Sequence variants of a nanobody against an Immunity protein 35 domain-containing protein

Target, Immunity protein 35 domain-containing protein: MGAQYYGADSENGDRIDDPSEDALFMMISDLNSSDNTFVVVQPDEDAPLWFASVAVLDEGGYEIVRRDTTRNEHEVTTATSISDIARDLTIWMAARDFPGRPTRQVSEF

Starting nanobody, numbered sequentially along the chain: QLQLVESGGGLVQAGGSMRLSCAASRNINSAKRGWHRQAPGKQRELVAKIWRDRIDYADSVKGRFTISRDNTKNTVYLQMNSLKVEDTAVYYCAAKLTPFEPLYWGQGTQVTVSS

A model of the two together, with the target as the first chain:
Amino acid sequence: MGAQYYGADSENGDRIDDPSEDALFMMISDLNSSDNTFVVVQPDEDAPLWFASVAVLDEGGYEIVRRDTTRNEHEVTTATSISDIARDLTIWMAARDFPGRPTRQVSEF
Amino acid sequence: QLQLVESGGGLVQAGGSMRLSCAASRNINSAKRGWHRQAPGKQRELVAKIWRDRIDYADSVKGRFTISRDNTKNTVYLQMNSLKVEDTAVYYCAAKLTPFEPLYWGQGTQVTVSS
Repeated sequence: MGAQYYGADSENGDRIDDPSEDALFMMISDLNSSDNTFVVVQPDEDAPLWFASVAVLDEGGYEIVRRDTTRNEHEVTTATSISDIARDLTIWMAARDFPGRPTRQVSEF
Repeated sequence: QLQLVESGGGLVQAGGSMRLSCAASRNINSAKRGWHRQAPGKQRELVAKIWRDRIDYADSVKGRFTISRDNTKNTVYLQMNSLKVEDTAVYYCAAKLTPFEPLYWGQGTQVTVSS
């Protein structure tokens, strides 16, 4: 069963479809610098037009990538507050295009 | 750094079976994983891919090939049944960790199907 809007996958294989802000908080909280270093959020599509990721940094804190090809956005920021990251990403993702949009892209796999 | 290593290739008679394995050097269970192949004089083509609950096959292998994975071993498999001479190719496994990034590729394993 796929996500209605978007899904989150952590490096270790945990998956949450249509995650709430609290679910994102929990996934980011589970990150560590050894074997679960990032989580990716993307629409449940073969050729997504956007994604976000959160990766733990060796020196502490997190790197956040937000990329949206329909708006030519590609932002890389850093932050230390998991609650702020989860909130800001939830707001950012609410402004994205969701599954069912026409795609003229060929699958990138 | 991520490495993908294919194994299991070799020589097989037409109508036979063979299983390829692709081990990843670290846990990438969230990645899109798959198999491509390149026959002599042809372009590399997608054979099978697996991501989450989704599995897709090239038309030329549907019903004969099965992709699967073992997340405890970071390994993806390609079971090839009812092999044909035209399946002869170098088979490459691939992984895509995030959208818009280049694929990671293995070194390839030769599959030769003799008649």

All structures and binding outcomes described here are computational predictions, not measurements.

1. The first variant combines W51R in CDR2 with K96Q in CDR3. In the starting nanobody, which serves as the parent, W51 rests against target Q42, while K96 forms a salt bridge with target E108 and touches target F109. Binding is evaluated for the pair, which is predicted to hurt it. The variant cannot be placed reliably on the target. Losing either the aromatic ring or the charge could be responsible.

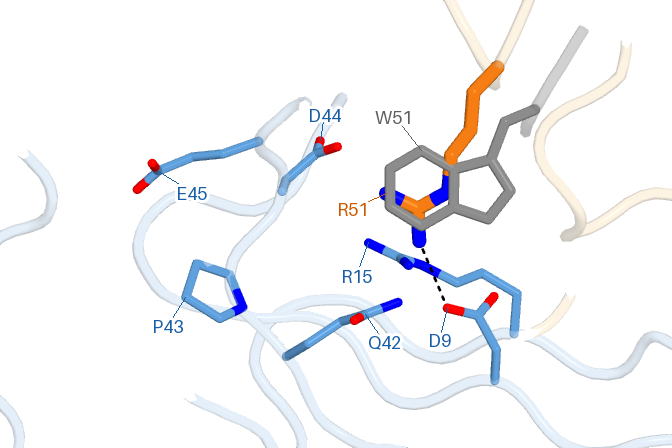
W51R near target Q42, D44 and E45, with the old side chain in gray, the new one in orange and target residues in blue. Dashes in these pictures mark polar contacts in a single prediction; a bond that most other predictions lack is treated as absent in the text.

2. K96P replaces only the lysine that contacts target E108 and F109. Swapped into the parent, this change impairs predicted binding, and no dependable binding geometry emerges. Proline removes the long, charged side chain and also restricts the backbone, so it may distort CDR3.

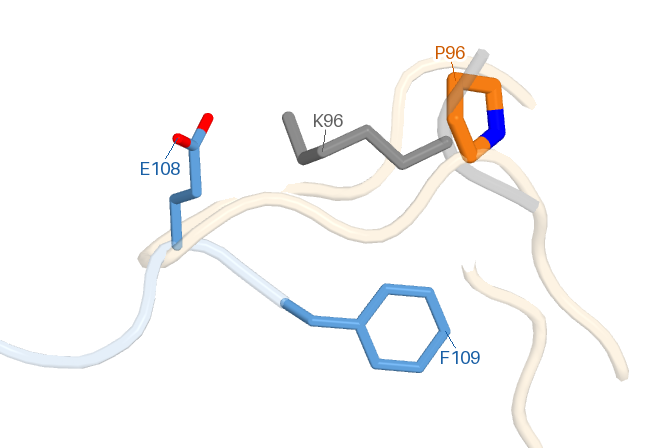
K96P beside target E108 and F109, with the variant superimposed on the parent's pose.

3. R54Y changes a CDR2 arginine that lies against target D44, forming a salt bridge to its side chain and a hydrogen bond to its backbone. Introducing it is expected to lower binding. The modelled placement is too uncertain to assign contacts, but a rigid, uncharged ring may fit this acidic target loop poorly.

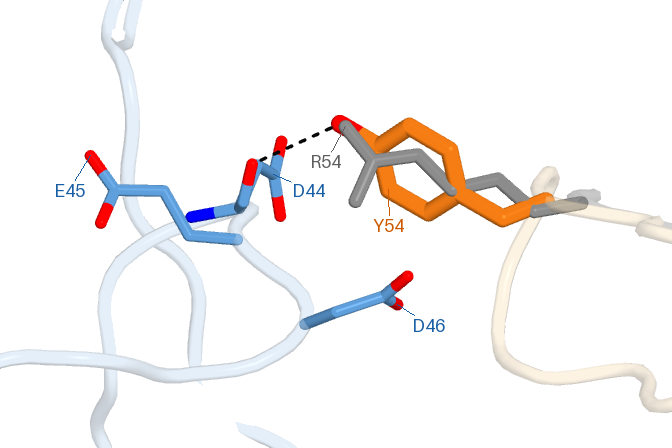
R54Y beside target D44, E45 and D46.

4. R33Y in CDR1 is paired with W51Q. R33 only grazes target F109, whereas W51 sits against target Q42. With these changes, the nanobody is predicted to grip the target worse. Its position on the target is unresolved, and the effects of the two changes cannot be separated.

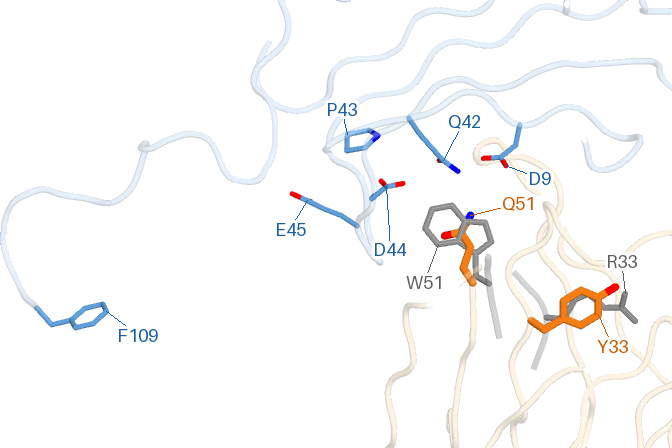
W51Q and R33Y with target Q42, D44 and F109.

5. W51D puts a short, acidic side chain in place of the ring that covers target Q42. Carrying it, the modelled complex appears less stable than that of the parent and has no well-defined arrangement. Lost aromatic packing is a plausible cause, perhaps compounded by repulsion from nearby target D9, D44 and E45.

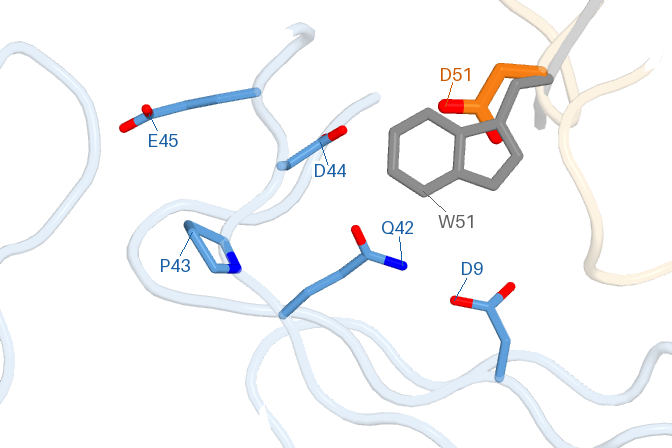
W51D near target D9, Q42 and D44, with the variant superimposed on the parent's pose.

6. S30N and K32R both fall in CDR1. S30 touches target D9 and hydrogen-bonds to the backbone of target S10, while K32 bonds to the backbone of target D46 and touches target F109. When evaluated, the pair greatly helps predicted binding, and this variant becomes the parent. N30 keeps the serine's contacts and adds hydrogen bonds to the backbone of target G13 and D14. R32 bonds to target Q42 and the backbone of target E45, and W51 gains packing against target D44, although some contacts elsewhere lapse. The richer hydrogen bonding of the amide and guanidinium groups probably contributes, but neither change is tested alone.

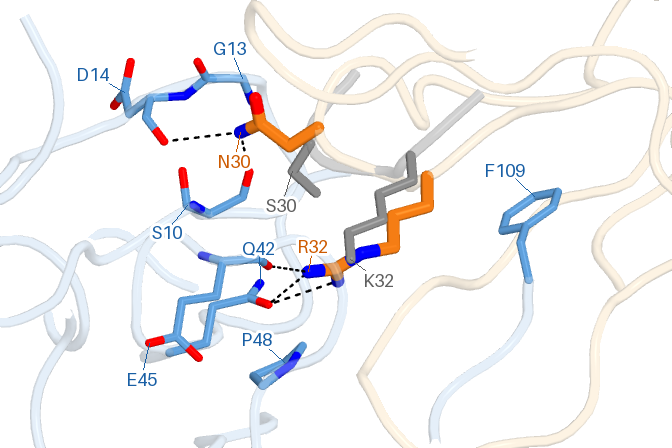
S30N and K32R with target S10, G13, D14, Q42 and E45.

7. N27D and G34F also alter CDR1, where N27 hydrogen-bonds to the backbone of target N12 and G34 has marginal contact with target F109. Placed in the parent, they severely impair predicted binding. D27 only brushes target E11 and N12, and F34 makes no consistent target contact. The new carboxylate may be repelled by target E11, or the bulky phenylalanine may disturb the nanobody's own packing.

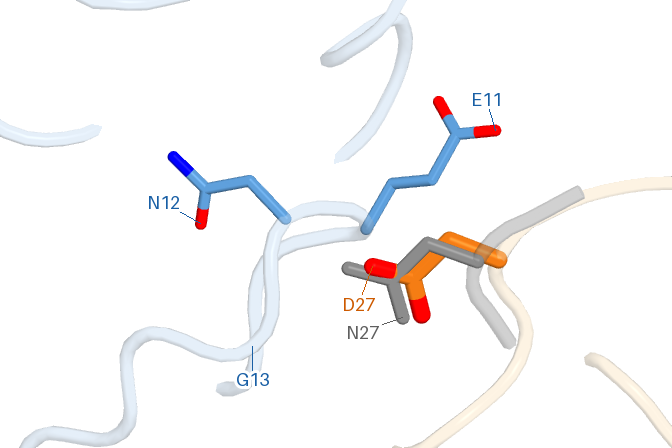
N27D beside target E11, N12 and G13.

8. R33V is combined with F100L in CDR3. R33 scarcely reaches target F109, while F100 lies against target L49, W50, F51, R67 and T69. Introducing both is expected to raise binding, and they are carried forward. V33 remains peripheral, L100 contacts target F51 and V65, and binder T98 gains target F38 while losing target F51. The smaller leucine may let CDR3 settle better on these hydrophobic strands, though an indirect effect of V33 is also possible.

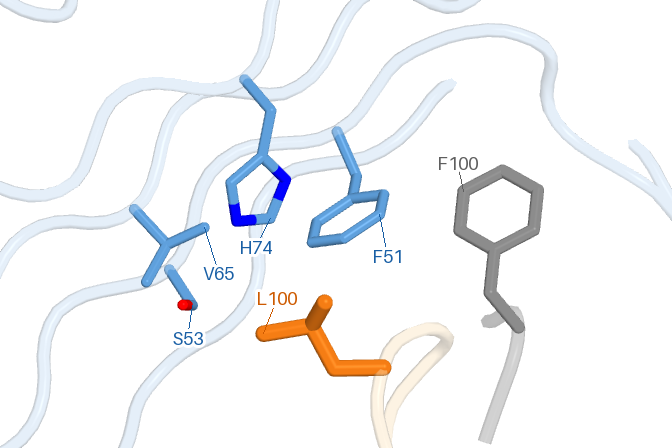
F100L near target F51, S53 and V65, with the earlier binder superimposed on the variant's pose.

9. K96W and L97I change adjacent CDR3 residues. In the current parent, K96 just skims target F109 and L97 rests on target F38. With this pair, the nanobody is predicted to hold the target less well. I97 retains the contact with target F38, but W96 finds no steady partner. That points tentatively to position 96, although the branching of isoleucine could also alter the loop.

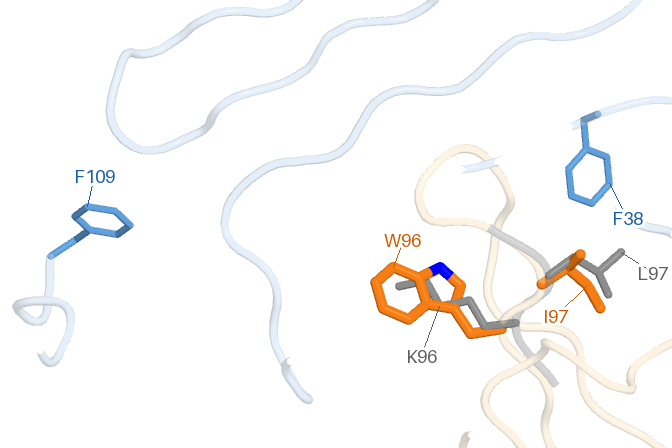
L97I and K96W with target F38 and F109.

10. R54L removes the arginine that makes a salt bridge and a backbone hydrogen bond with target D44. Carrying it, the modelled complex appears about as stable as that of the parent, which is retained. L54 lies against target E45 and D46, and binder D56 no longer sits close to the like charge of target D46. These shifts may offset the lost bonds, suggesting that the R54Y result reflects shape more than charge, albeit in a different parent.

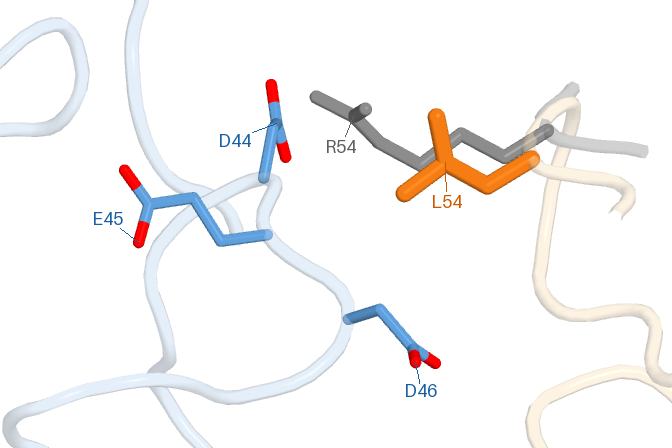
R54L beside target D44, E45 and D46.

11. T98L replaces a CDR3 threonine that touches target F38 and V40. On evaluation, it helps predicted binding and is kept. L98 maintains both contacts and reaches target F51. Elsewhere, N27 meets target E11, R32 meets target P48, and R54 gains a salt bridge with target D46. The benefit could come from added hydrophobic contact or from relieving the backbone constraint of a β-branched residue.

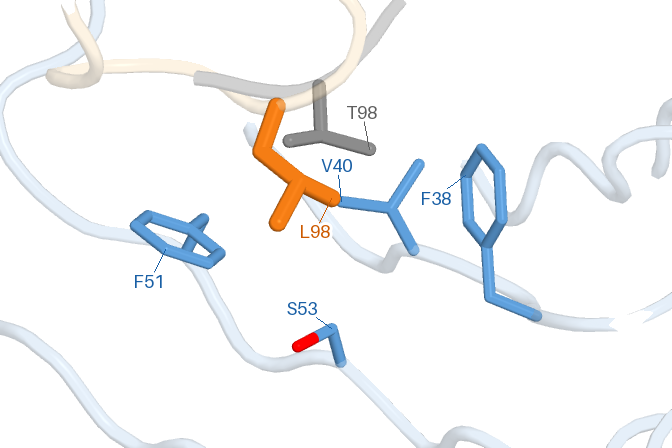
T98L with target F38, V40 and F51.

12. R32M and R52S replace two arginines. R32 hydrogen-bonds to target Q42 and the backbone of target E45 and D46, and touches target P48. R52, in CDR2, forms salt bridges with target D9 and D44 while lying against the like-charged target R15. Swapped into the parent, the changes sharply impair predicted binding, leaving no trustworthy model of the complex. Methionine and serine probably cannot sustain the polar network across this acidic surface, though the share of each is unknown.

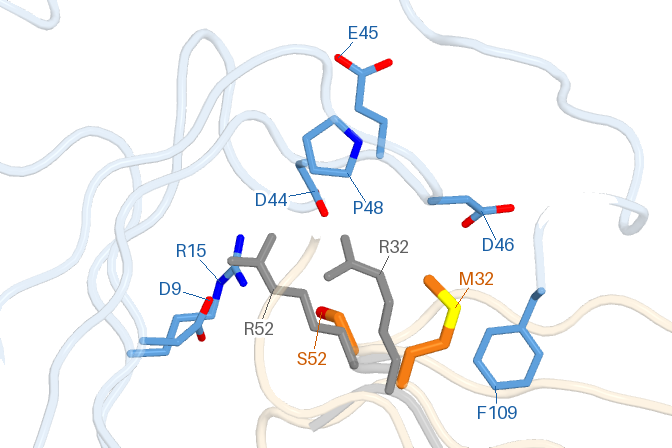
R32M and R52S with target D9, R15, D44, E45 and D46.

13. L98G removes the side chain that contacts target F38, V40 and F51. Introducing it is expected to raise binding, and this variant becomes the parent. G98 hardly touches target F38, and R32 loses its contacts with target Q42 and P48. However, R52 gains a salt bridge with target D17, A94 meets target F109, and L100 regains target V65. Local contacts do not explain the result. Since leucine improves on threonine and glycine on leucine, loop freedom may matter more here than packing.

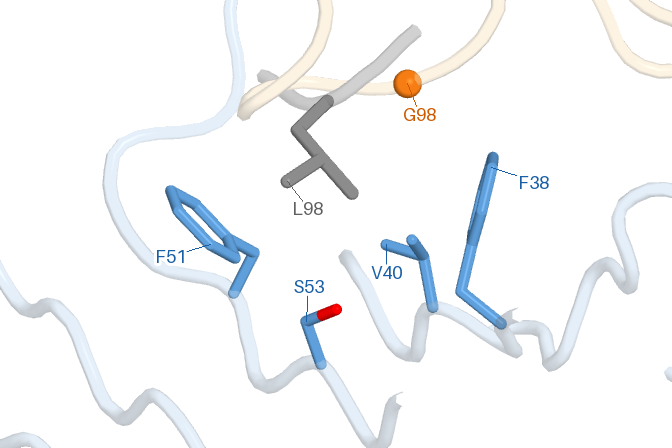
L98G with target F38, V40 and F51.

14. W51Y is combined with L100F, which restores the starting residue at that position. W51 lies against target Q42, D44 and E45, and L100 against target F51 and V65. With both changes, the nanobody is predicted to grip the target far worse. Y51 trades the packing for hydrogen bonds to target D9 and Q42, F100 adds contact with target S53, and R52 loses its salt bridge with target D17. Reduced coverage at position 51 and crowding at position 100 are both possible causes.

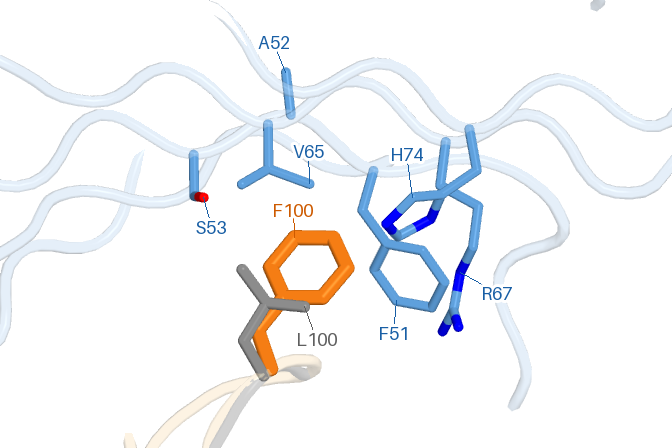
L100F with target F51, S53 and V65.

15. W51Y alone replaces the tryptophan that covers target Q42, D44 and E45. Carrying it, the modelled complex appears less stable than that of the parent. Y51 hydrogen-bonds to target Q42, while R32 gains a salt bridge with target D46 and leaves target F109. A polar bond apparently does not replace the broad indole surface. The penalty is smaller than in variant 14, suggesting that L100F adds a cost there.

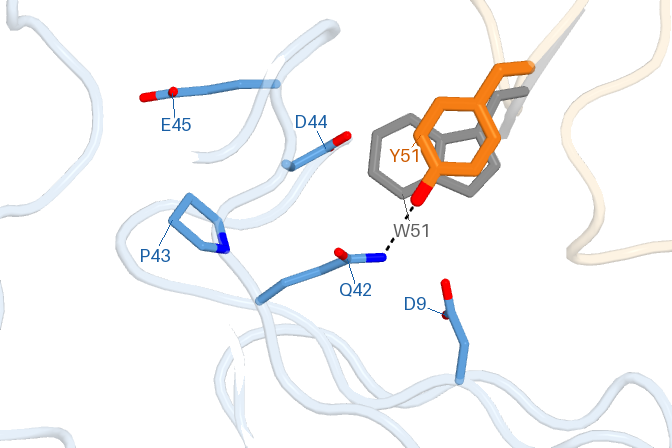
W51Y near target D9, Q42, D44 and E45.

16. A94K lengthens a CDR3 residue that touches target F109. Binding is evaluated for this change, which is predicted neither to help nor to hurt, so the parent is retained. K94 still contacts target F109, but L103 no longer does. R32 gains a salt bridge with target D46 and K49 a hydrogen bond to target S107, so the gains and the loss may roughly cancel.

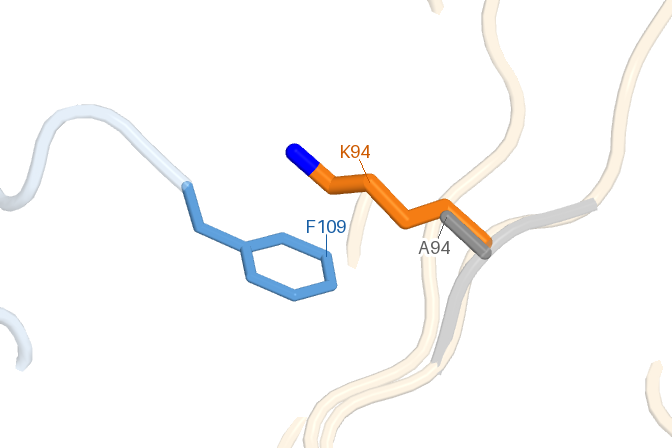
A94K beside target F109.

The best design overall is variant 13, which differs from the start by S30N, K32R, R33V, T98G and F100L. Its interface is modelled with confidence, and its predicted binding is far better than that of the starting nanobody.

Final sequence: QLQLVESGGGLVQAGGSMRLSCAASRNINNARVGWHRQAPGKQRELVAKIWRDRIDYADSVKGRFTISRDNTKNTVYLQMNSLKVEDTAVYYCAAKLGPLEPLYWGQGTQVTVSS

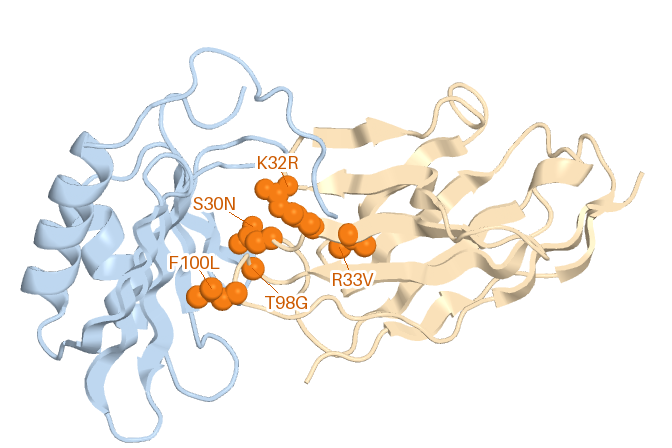
The final complex, with the target in pale blue, the nanobody in pale orange and side chains that differ from the start as orange spheres.

On the target's acidic side, the predictions favor hydrogen-bond donors and positive charge. Binder N27 and N30 bond to the backbone between target S10 and D14, and R32 to that of target E45 and D46. R52 pairs with target D9, D17 and D44, and K49 with target D46. Tryptophan is preferred at binder position 51, where it covers target Q42, D44 and E45, while position 54 accepts arginine or leucine.

On the hydrophobic strands, the predictions favor compact nonpolar side chains in CDR3, with P99 and L100 against target V40, F51 and V65, preceded by glycine at position 98. Binder A94, K96 and L103 help enclose target F109. The binder changes to avoid are aspartate or tyrosine at 51, tyrosine at 54, proline at 96 and probably phenylalanine at 100. The pairs N27D with G34F and R32M with R52S are strongly disfavored, although their individual contributions remain unresolved.